Client: How does a binder hold a surface that mixes aromatic rings, exposed backbone and many arginines? Rings need nonpolar cover, while backbone and charges need polar partners.

Consultant: That is the problem posed by our target, a Chloroflexota bacterium protein containing the LigA subunit domain of the extradiol ring-cleavage dioxygenase LigAB. Every structure and outcome here is a prediction, with no measured affinity behind it.

Client: The target sequence, possibly just one domain, is: MSMQAMMAVLDRAAKDYRFNWQMIERPDDVLAQYDLTSEERSALIAGDRDSLTVVGLDERISAWVPWRRGR

The starting minibinder, of 92 residues, is: SLDYEVSRWLVPLTEDTGLLVTHVRDKNGNDTFYFKVMQNADEPPLSPEVLKRIEEADKEVQKIAEESVKESGEITEEALEKMAEIMRKALQ

The predicted pose of the binder on its target:
Amino acid sequence: MSMQAMMAVLDRAAKDYRFNWQMIERPDDVLAQYDLTSEERSALIAGDRDSLTVVGLDERISAWVPWRRGR
Amino acid sequence: SLDYEVSRWLVPLTEDTGLLVTHVRDKNGNDTFYFKVMQNADEPPLSPEVLKRIEEADKEVQKIAEESVKESGEITEEALEKMAEIMRKALQ
């Protein structure tokens, strides 16, 4: 269930430029629309590989999140 | 555990499009660059003519990325803006 919500966020980000901009500017407003735990929400906002992997996202997917600048 | 590093930028092109720039550096120090023009979900697909211009622009954008990494070790803000300018012309 929560994993389905996380994958829905990632799927939308892969398809929609505006969504990515909204995630950068107002992540809490965007993520309120998804059935996420607090931990999942915080990981998506942080957007880094380690945070996302900790909440269960596959490491190979976690590295390629579009709205987070990789370092 | 991954054997490569990934850096990524979303650079505004127009009010409704952006350029997703990806830089991958593998364990051997090889650099690979990917460029994607992202649209809003409710926009029609880009025409074949525009896609052809984007494909041609990709060659120049690739060169800018390569030069930036060679000179500075990374894709710089200046390089990203040059890439965006080129891609904006392709979209016109």
């Amino acid at each position: 269930m929560s994993m389905q919500a996380m994958m829905a966020v990632l799927d939308r980000a892969a398809k929609d430029y505006r969504f990515n901009w909204q995630m950068i500017e107002r992540p809490d407003d965007v993520l309120a629309q998804y059935d996420l735990t607090s931990e999942e929400r915080s990981a998506l906002i942080a957007g880094d590989r380690d945070s996302l992997t900790v909440v269960g996202l596959d490491e190979r997917i976690s590295a390629w999140v579009p709205w987070r600048r990789g370092r | 555990s991954l054997d490569y590093e990934v850096s990524r930028w979303l650079v505004p092109l127009t009010e409704d499009t952006g350029l997703l720039v990806t830089h991958v550096r593998d364990k051997n120090g090889n650099d690979t660059f990917y460029f994607k023009v992202m649209q809003n979900a409710d926009e029609p697909p880009l025409s074949p003519e525009v896609l052809k211009r984007i494909e041609e622009a990709d060659k120049e954008v690739q060169k800018i990325a390569e030069e930036s990494v060679k000179e500075s070790g990374e894709i710089t803000e200046e390089a990203l803006e040059k890439m965006a300018e080129i891609m904006r012309k392709a979209l016109q």

Each round mutates the parent sequence, meaning the best binder so far. Take V6Q and R8N, on strand 1. Val6 rests against the target's Trp64; Arg8 lies on its Trp64 and Pro66 and hydrogen-bonds to the backbone of Trp64 and Val65.

Consultant: The pair gives a predicted gain and becomes the parent sequence. Gln6 touches target Ala63 and Trp64. Asn8 hydrogen-bonds to the target's Ala63 backbone and pairs backbone to backbone with its Gly70. A short, neutral amide may suit this arginine-rich region, though neither mutation is isolated.

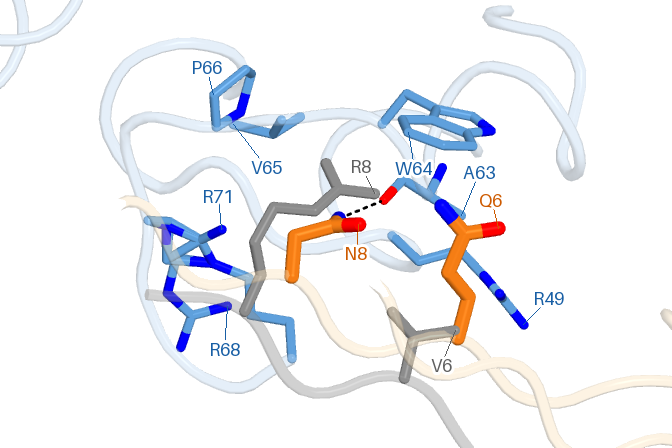
R8N and V6Q near target Ala63, Trp64, Val65 and Pro66, with old side chains gray, new ones orange and target residues blue. Throughout, dashed lines are the polar contacts of just the one model drawn; some don't hold up in repeat predictions, and the text doesn't count them.

Client: What about S1R with Q39F? Ser1 grazes target Glu59, and Gln39, on strand 3, pairs with the backbone of target Tyr17.

Consultant: They are disfavored by the calculation and dropped. Phe39 keeps the pairing. Arg1 bonds to target Asp50 and Glu59 but approaches the like-charged Arg49, and binder Asp42 loses its salt bridge to target Arg18. Those electrostatic costs may outweigh the additions.

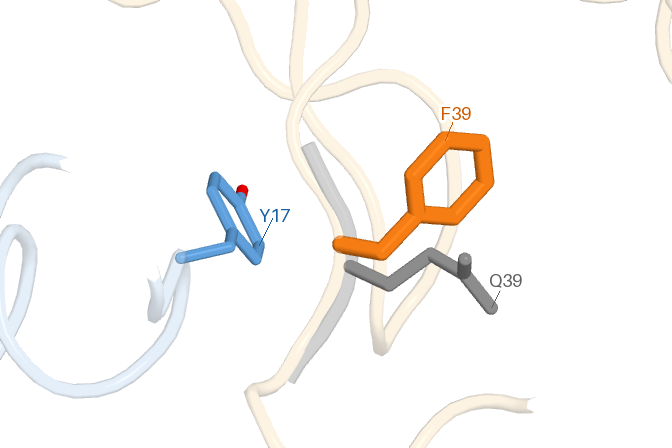
Q39F beside target Tyr17.

Client: And S7Y, D16S and L20F? Ser7 brushes target Gly70 and Arg71, the binder's loop residue Asp16 skims target Tyr17 and Arg18, and Leu20, on strand 2, covers target Pro66.

Consultant: The prediction is essentially unchanged, so the parent sequence stays. Tyr7 meets target Arg71, Phe20 spans Trp64 and Pro66, and Ser16 remains peripheral. Binder Leu2 leaves target Arg60, perhaps offsetting the added aromatic contact.

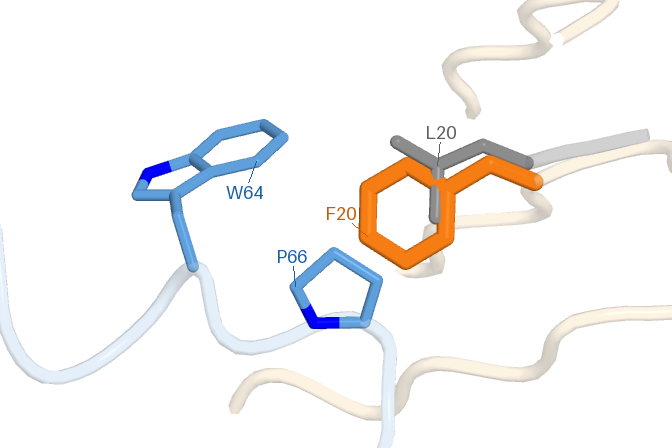
L20F beside target Trp64 and Pro66.

Client: Suppose that lightly engaged Ser7 changes alone, as S7P?

Consultant: That is a predicted loss, and Ser7 stays. Pro7 only skirts target Arg68 and Gly70. Some contacts form nearby, but binder Gln6 leaves target Trp64, and the salt bridge to target Arg18 goes. Proline restricts the backbone and lacks an amide hydrogen, which may unsettle the strand.

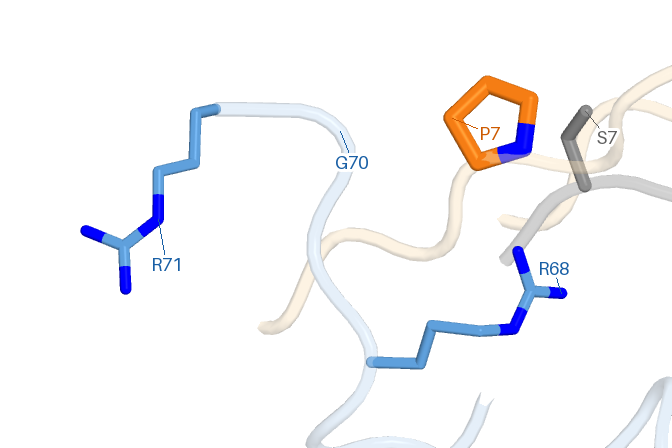
S7P near target Arg68, Gly70 and Arg71.

Client: How does W9Y fare? Trp9, also on strand 1, sits against target Gly70.

Consultant: It is favored by the calculation and carried forward. Tyr9 lies against target Arg69, which also gains a salt bridge from binder Glu77. Ser7 settles onto target Gly70, and Asn8 bonds to the target's Val65 backbone. The smaller ring plausibly lets the target's tail fit more closely.

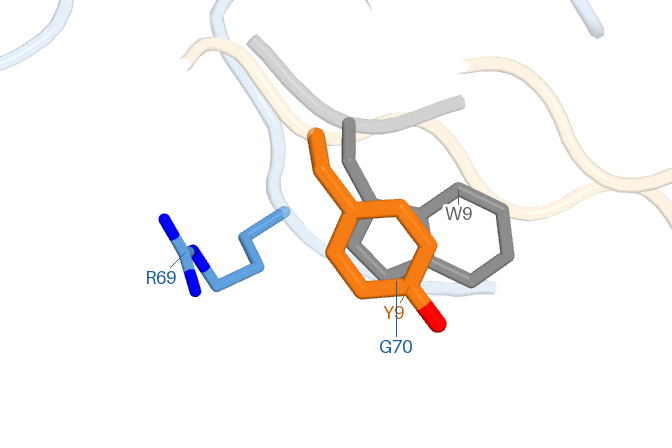
W9Y beside target Arg69 and Gly70.

Client: What of S1D? Ser1 now hydrogen-bonds through its backbone to target Glu59.

Consultant: A predicted loss follows, so it is set aside. Asp1 hardly reaches Glu59, and Tyr9 slips off target Arg69. Losing the terminal hydrogen bond may contribute.

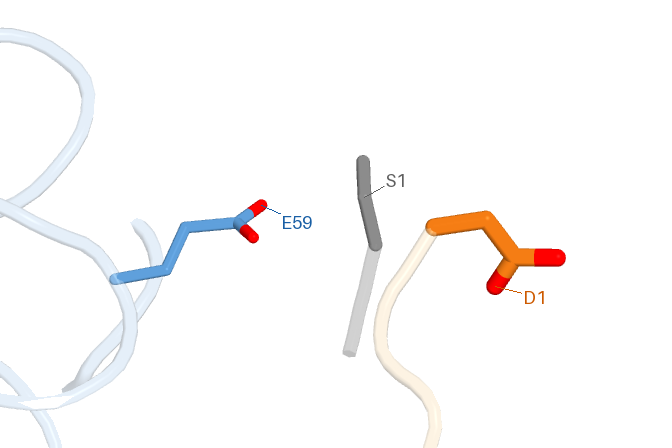
S1D beside target Glu59.

Client: Consider Q6V, S7E and E71K. Gln6 touches target Ala63 and Trp64 and bonds to the Ala63 backbone. Ser7 rests on target Gly70, while Glu71, on helix 1, has no lasting target contact.

Consultant: The set is disfavored by the calculation and discarded. Val6 keeps the packing without the hydrogen bond, and Lys71 stays clear. Glu7 forms a salt bridge with target Arg69, but Glu77 loses its own, and Asn8 no longer pairs with target Gly70. The new bridge may merely displace a better arrangement.

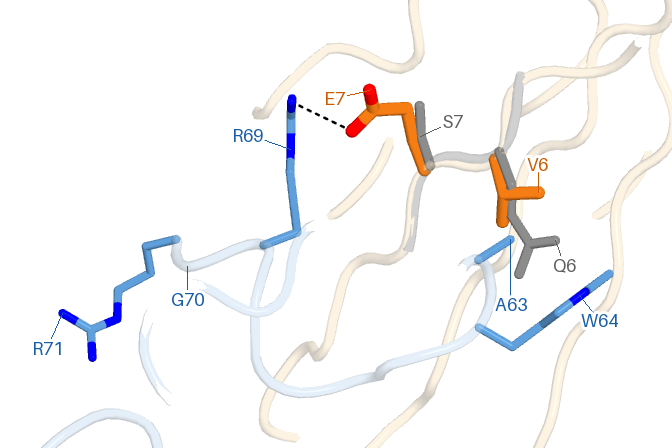
Q6V and S7E near target Ala63, Trp64, Arg69, Gly70 and Arg71.

Client: Then L2V, A41E and L80G? Leu2 nestles against target Arg49, Glu59 and Arg60. Ala41, in a loop, touches target Asp16 and bonds to it through its backbone. Leu80, on helix 2, grazes target Arg69.

Consultant: Together they bring a predicted loss and are not kept. Val2 bonds to Glu59 but misses Arg60. Glu41 bridges to target Arg12, yet puts negative charge beside Asp16. Gly80 makes no contact, and Ser7, Tyr9 and Glu77 lose contacts with the target's tail. Charge repulsion or a helix loosened by glycine could be responsible.

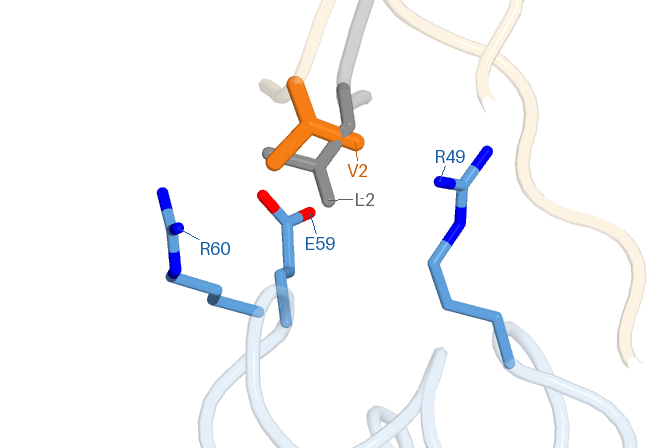
L2V near target Arg49, Glu59 and Arg60.

Client: What happens with L20Q, at the leucine covering target Pro66?

Consultant: It is disfavored by the calculation, so leucine remains. Gln20 still touches Pro66, but Ser7, Asn8 and Tyr9 lose contacts with target Gly70, Val65 and Arg69, respectively. A polar amide is probably poorer cover for the proline ring than leucine or phenylalanine.

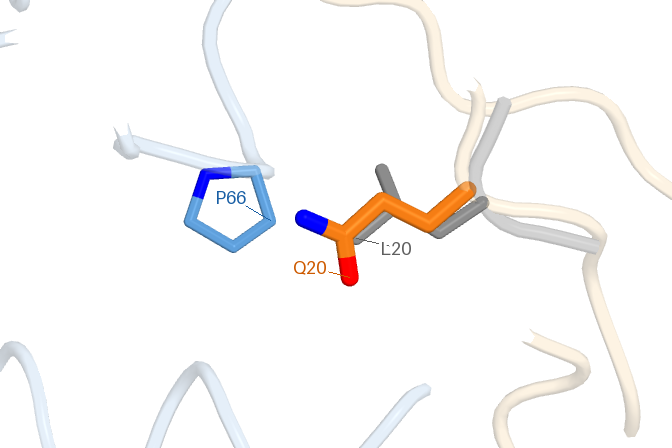
L20Q beside target Pro66.

Client: And T22S? Thr22, on strand 2, lies against target Trp64.

Consultant: This yields a predicted gain and joins the parent sequence. Ser22 touches the same tryptophan, so the contacts offer no explanation. Removing a methyl group might give the ring more room.

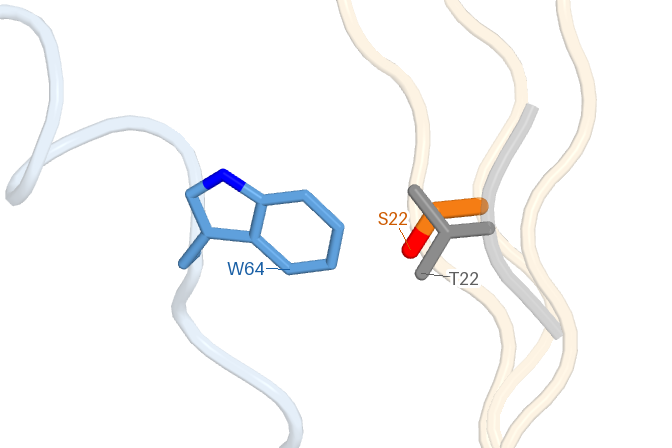
T22S beside target Trp64.

Client: How about N8D, Y9F and P12Y, all on strand 1? Asn8 bonds to the target backbone at Ala63, Val65 and Gly70. Tyr9 lies on target Arg69 and Gly70, and Pro12 on target Trp21.

Consultant: The predicted loss is large, and the set is rejected. No reliable binding arrangement emerges, so new contacts cannot be described. Aspartate cannot donate side-chain hydrogen bonds as asparagine does, phenylalanine lacks the hydroxyl, and Tyr12 could crowd Trp21. Any of these might matter.

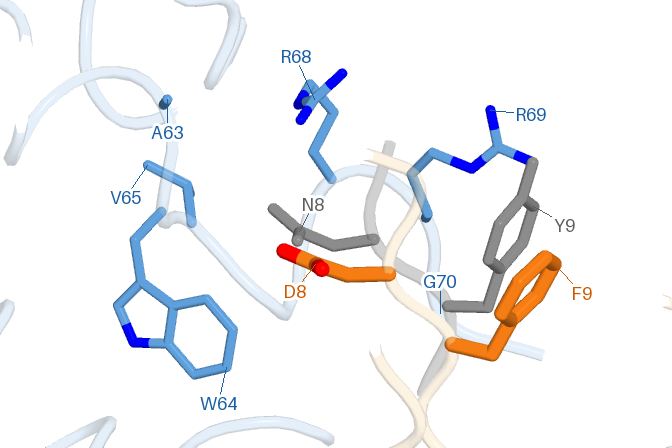
N8D and Y9F near target Ala63, Trp64, Val65, Arg69 and Gly70.

Client: What does S1D do with Ser22 in place? Ser1 still has its backbone bond to target Glu59.

Consultant: Again there is a predicted loss, and Ser1 stays. Binder Tyr4 gains contact with target Arg49, but Asp1 only brushes Glu59. The missing bond is once more a possible cause.

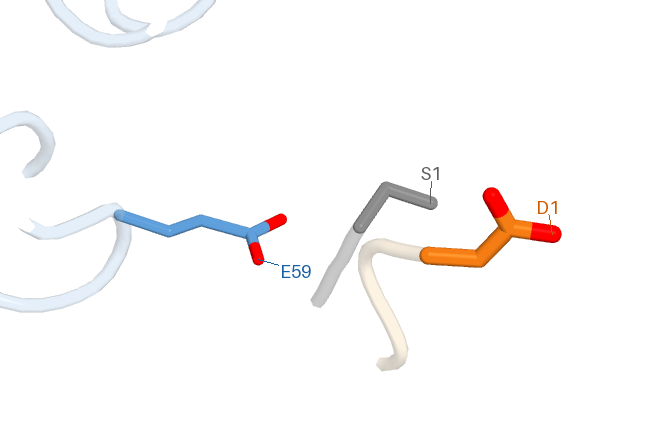
S1D next to target Glu59.

Client: And S1D with Q6V and E85K? Ser1 bonds to target Glu59, Gln6 engages target Ala63 and Trp64, and Glu85, on helix 2, has no steady target partner.

Consultant: This combination is favored by the calculation and becomes the parent sequence. Here Asp1 keeps the backbone bond to Glu59. Val6 packs against Ala63 and Trp64, while binder Asn8 and Val24 also meet Trp64, although Asn8 loses its bond to target Val65. Lys85 stays off the interface. Better enclosure of the tryptophan may help, but no single mutation earns the credit. S1D's effect appears to depend on its companions.

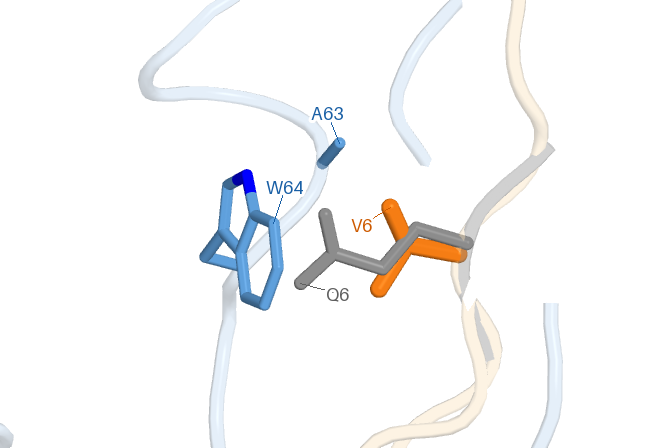
Q6V beside target Ala63 and Trp64.

Client: What about E43A and S72A? Neither Glu43, in a loop, nor Ser72, on helix 1, holds a contact with the target.

Consultant: They are disfavored by the calculation and left out. Neither alanine engages the target either, so the contacts do not account for it.

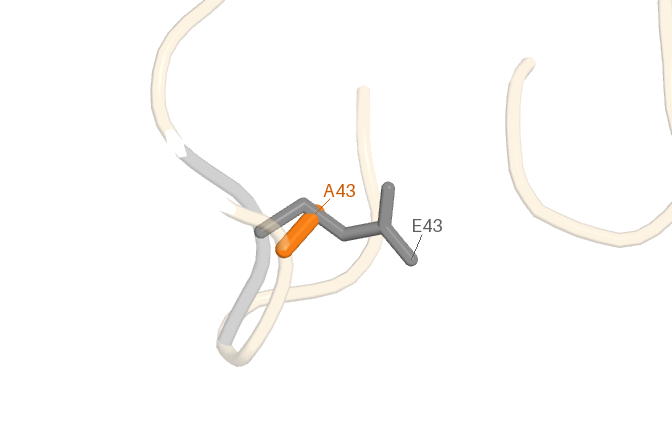
E43A, with no target residue near enough to draw.

Client: And D58K? Asp58, on helix 1, also lacks a steady target contact.

Consultant: The calculation is about neutral, and the parent sequence stands. Lys58 likewise finds no partner, which probably explains why reversing the charge matters little.

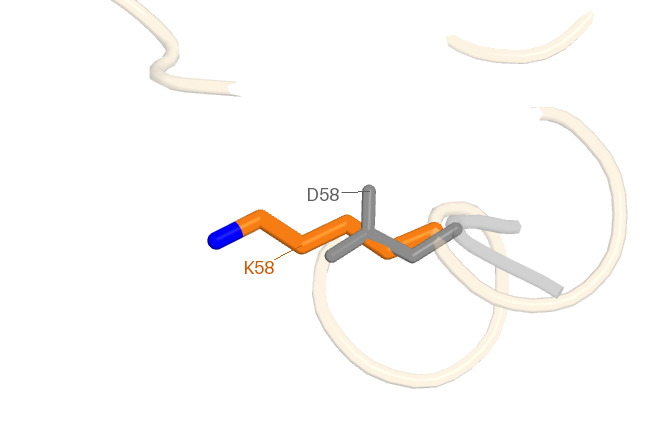
D58K, with no target residue within drawing range.

Client: What of V24F with K36I? Val24, on strand 2, touches target Trp64, and Lys36, on strand 3, hydrogen-bonds to the backbone of target Ala14.

Consultant: They produce a large predicted loss and are dropped. Phe24 still meets Trp64, while Ile36 merely grazes it and cannot supply lysine's hydrogen bond. Binder Asp1, Leu2 and Glu5 lose contacts with target Glu59, Arg60 and Arg71, respectively. Crowding at the tryptophan, the missing bond, or both could be responsible.

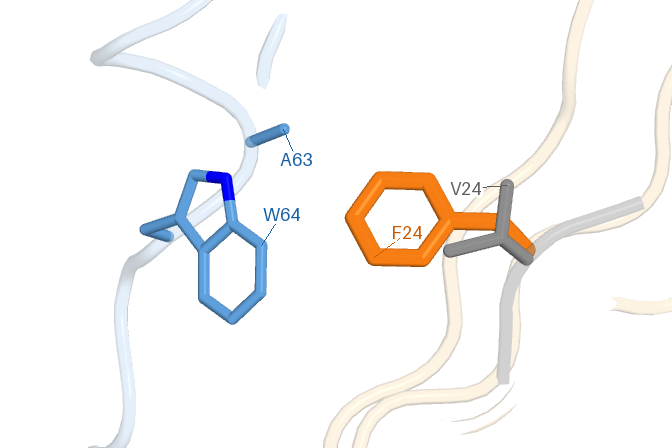
V24F near target Ala63 and Trp64.

Client: Which design is best overall?

Consultant: The one carrying S1D, R8N, W9Y, T22S and E85K, with position 6 back at valine. It shows a large predicted gain over the start and a confidently modelled interface. Its sequence is: DLDYEVSNYLVPLTEDTGLLVSHVRDKNGNDTFYFKVMQNADEPPLSPEVLKRIEEADKEVQKIAEESVKESGEITEEALEKMAKIMRKALQ

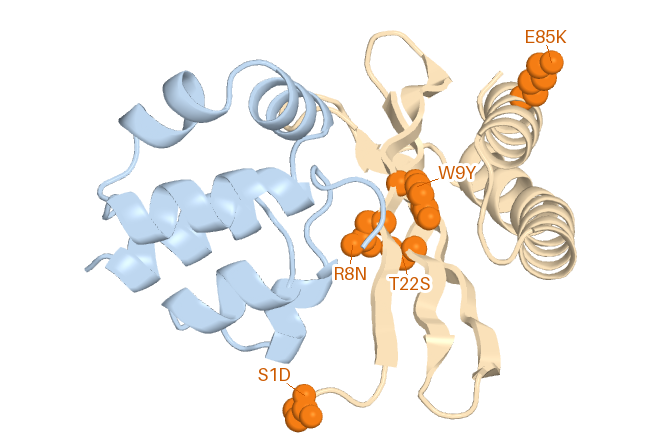
The final complex, with the target pale blue, the binder pale orange and side chains that differ from the start as orange spheres.

Client: So what does this target want from a binder?

Consultant: The predictions favor compact side chains around target Trp64, namely Val6, Ser22 and Val24, with Tyr34 alongside and nonpolar Leu20 over target Pro66. They favor a neutral amide, Asn8, against the target's backbone, and Tyr9 with acidic Glu77 at target Arg69. Binder Glu5 and Asp16 supply salt bridges to target Arg71 and Arg18, while Asp1 and Leu2 hold target Glu59 through their backbones.

On the other side of the site, nonpolar Leu10, Pro12 and Met38 cover target Tyr17 and Trp21. Lys36 donates a hydrogen bond to the target's Ala14 backbone, and binder residues 39 to 41 bond along target residues 16 to 18. Many of these positions are never varied alone, so their roles are inferred.

The predictions argue against proline at binder position 7 and glutamine at 20. More tentatively, since these come in combinations, they discourage added bulk at 12 or 24, removal of the side-chain donors at 8 or 36, and new salt bridges that bring like charges together or displace existing contacts.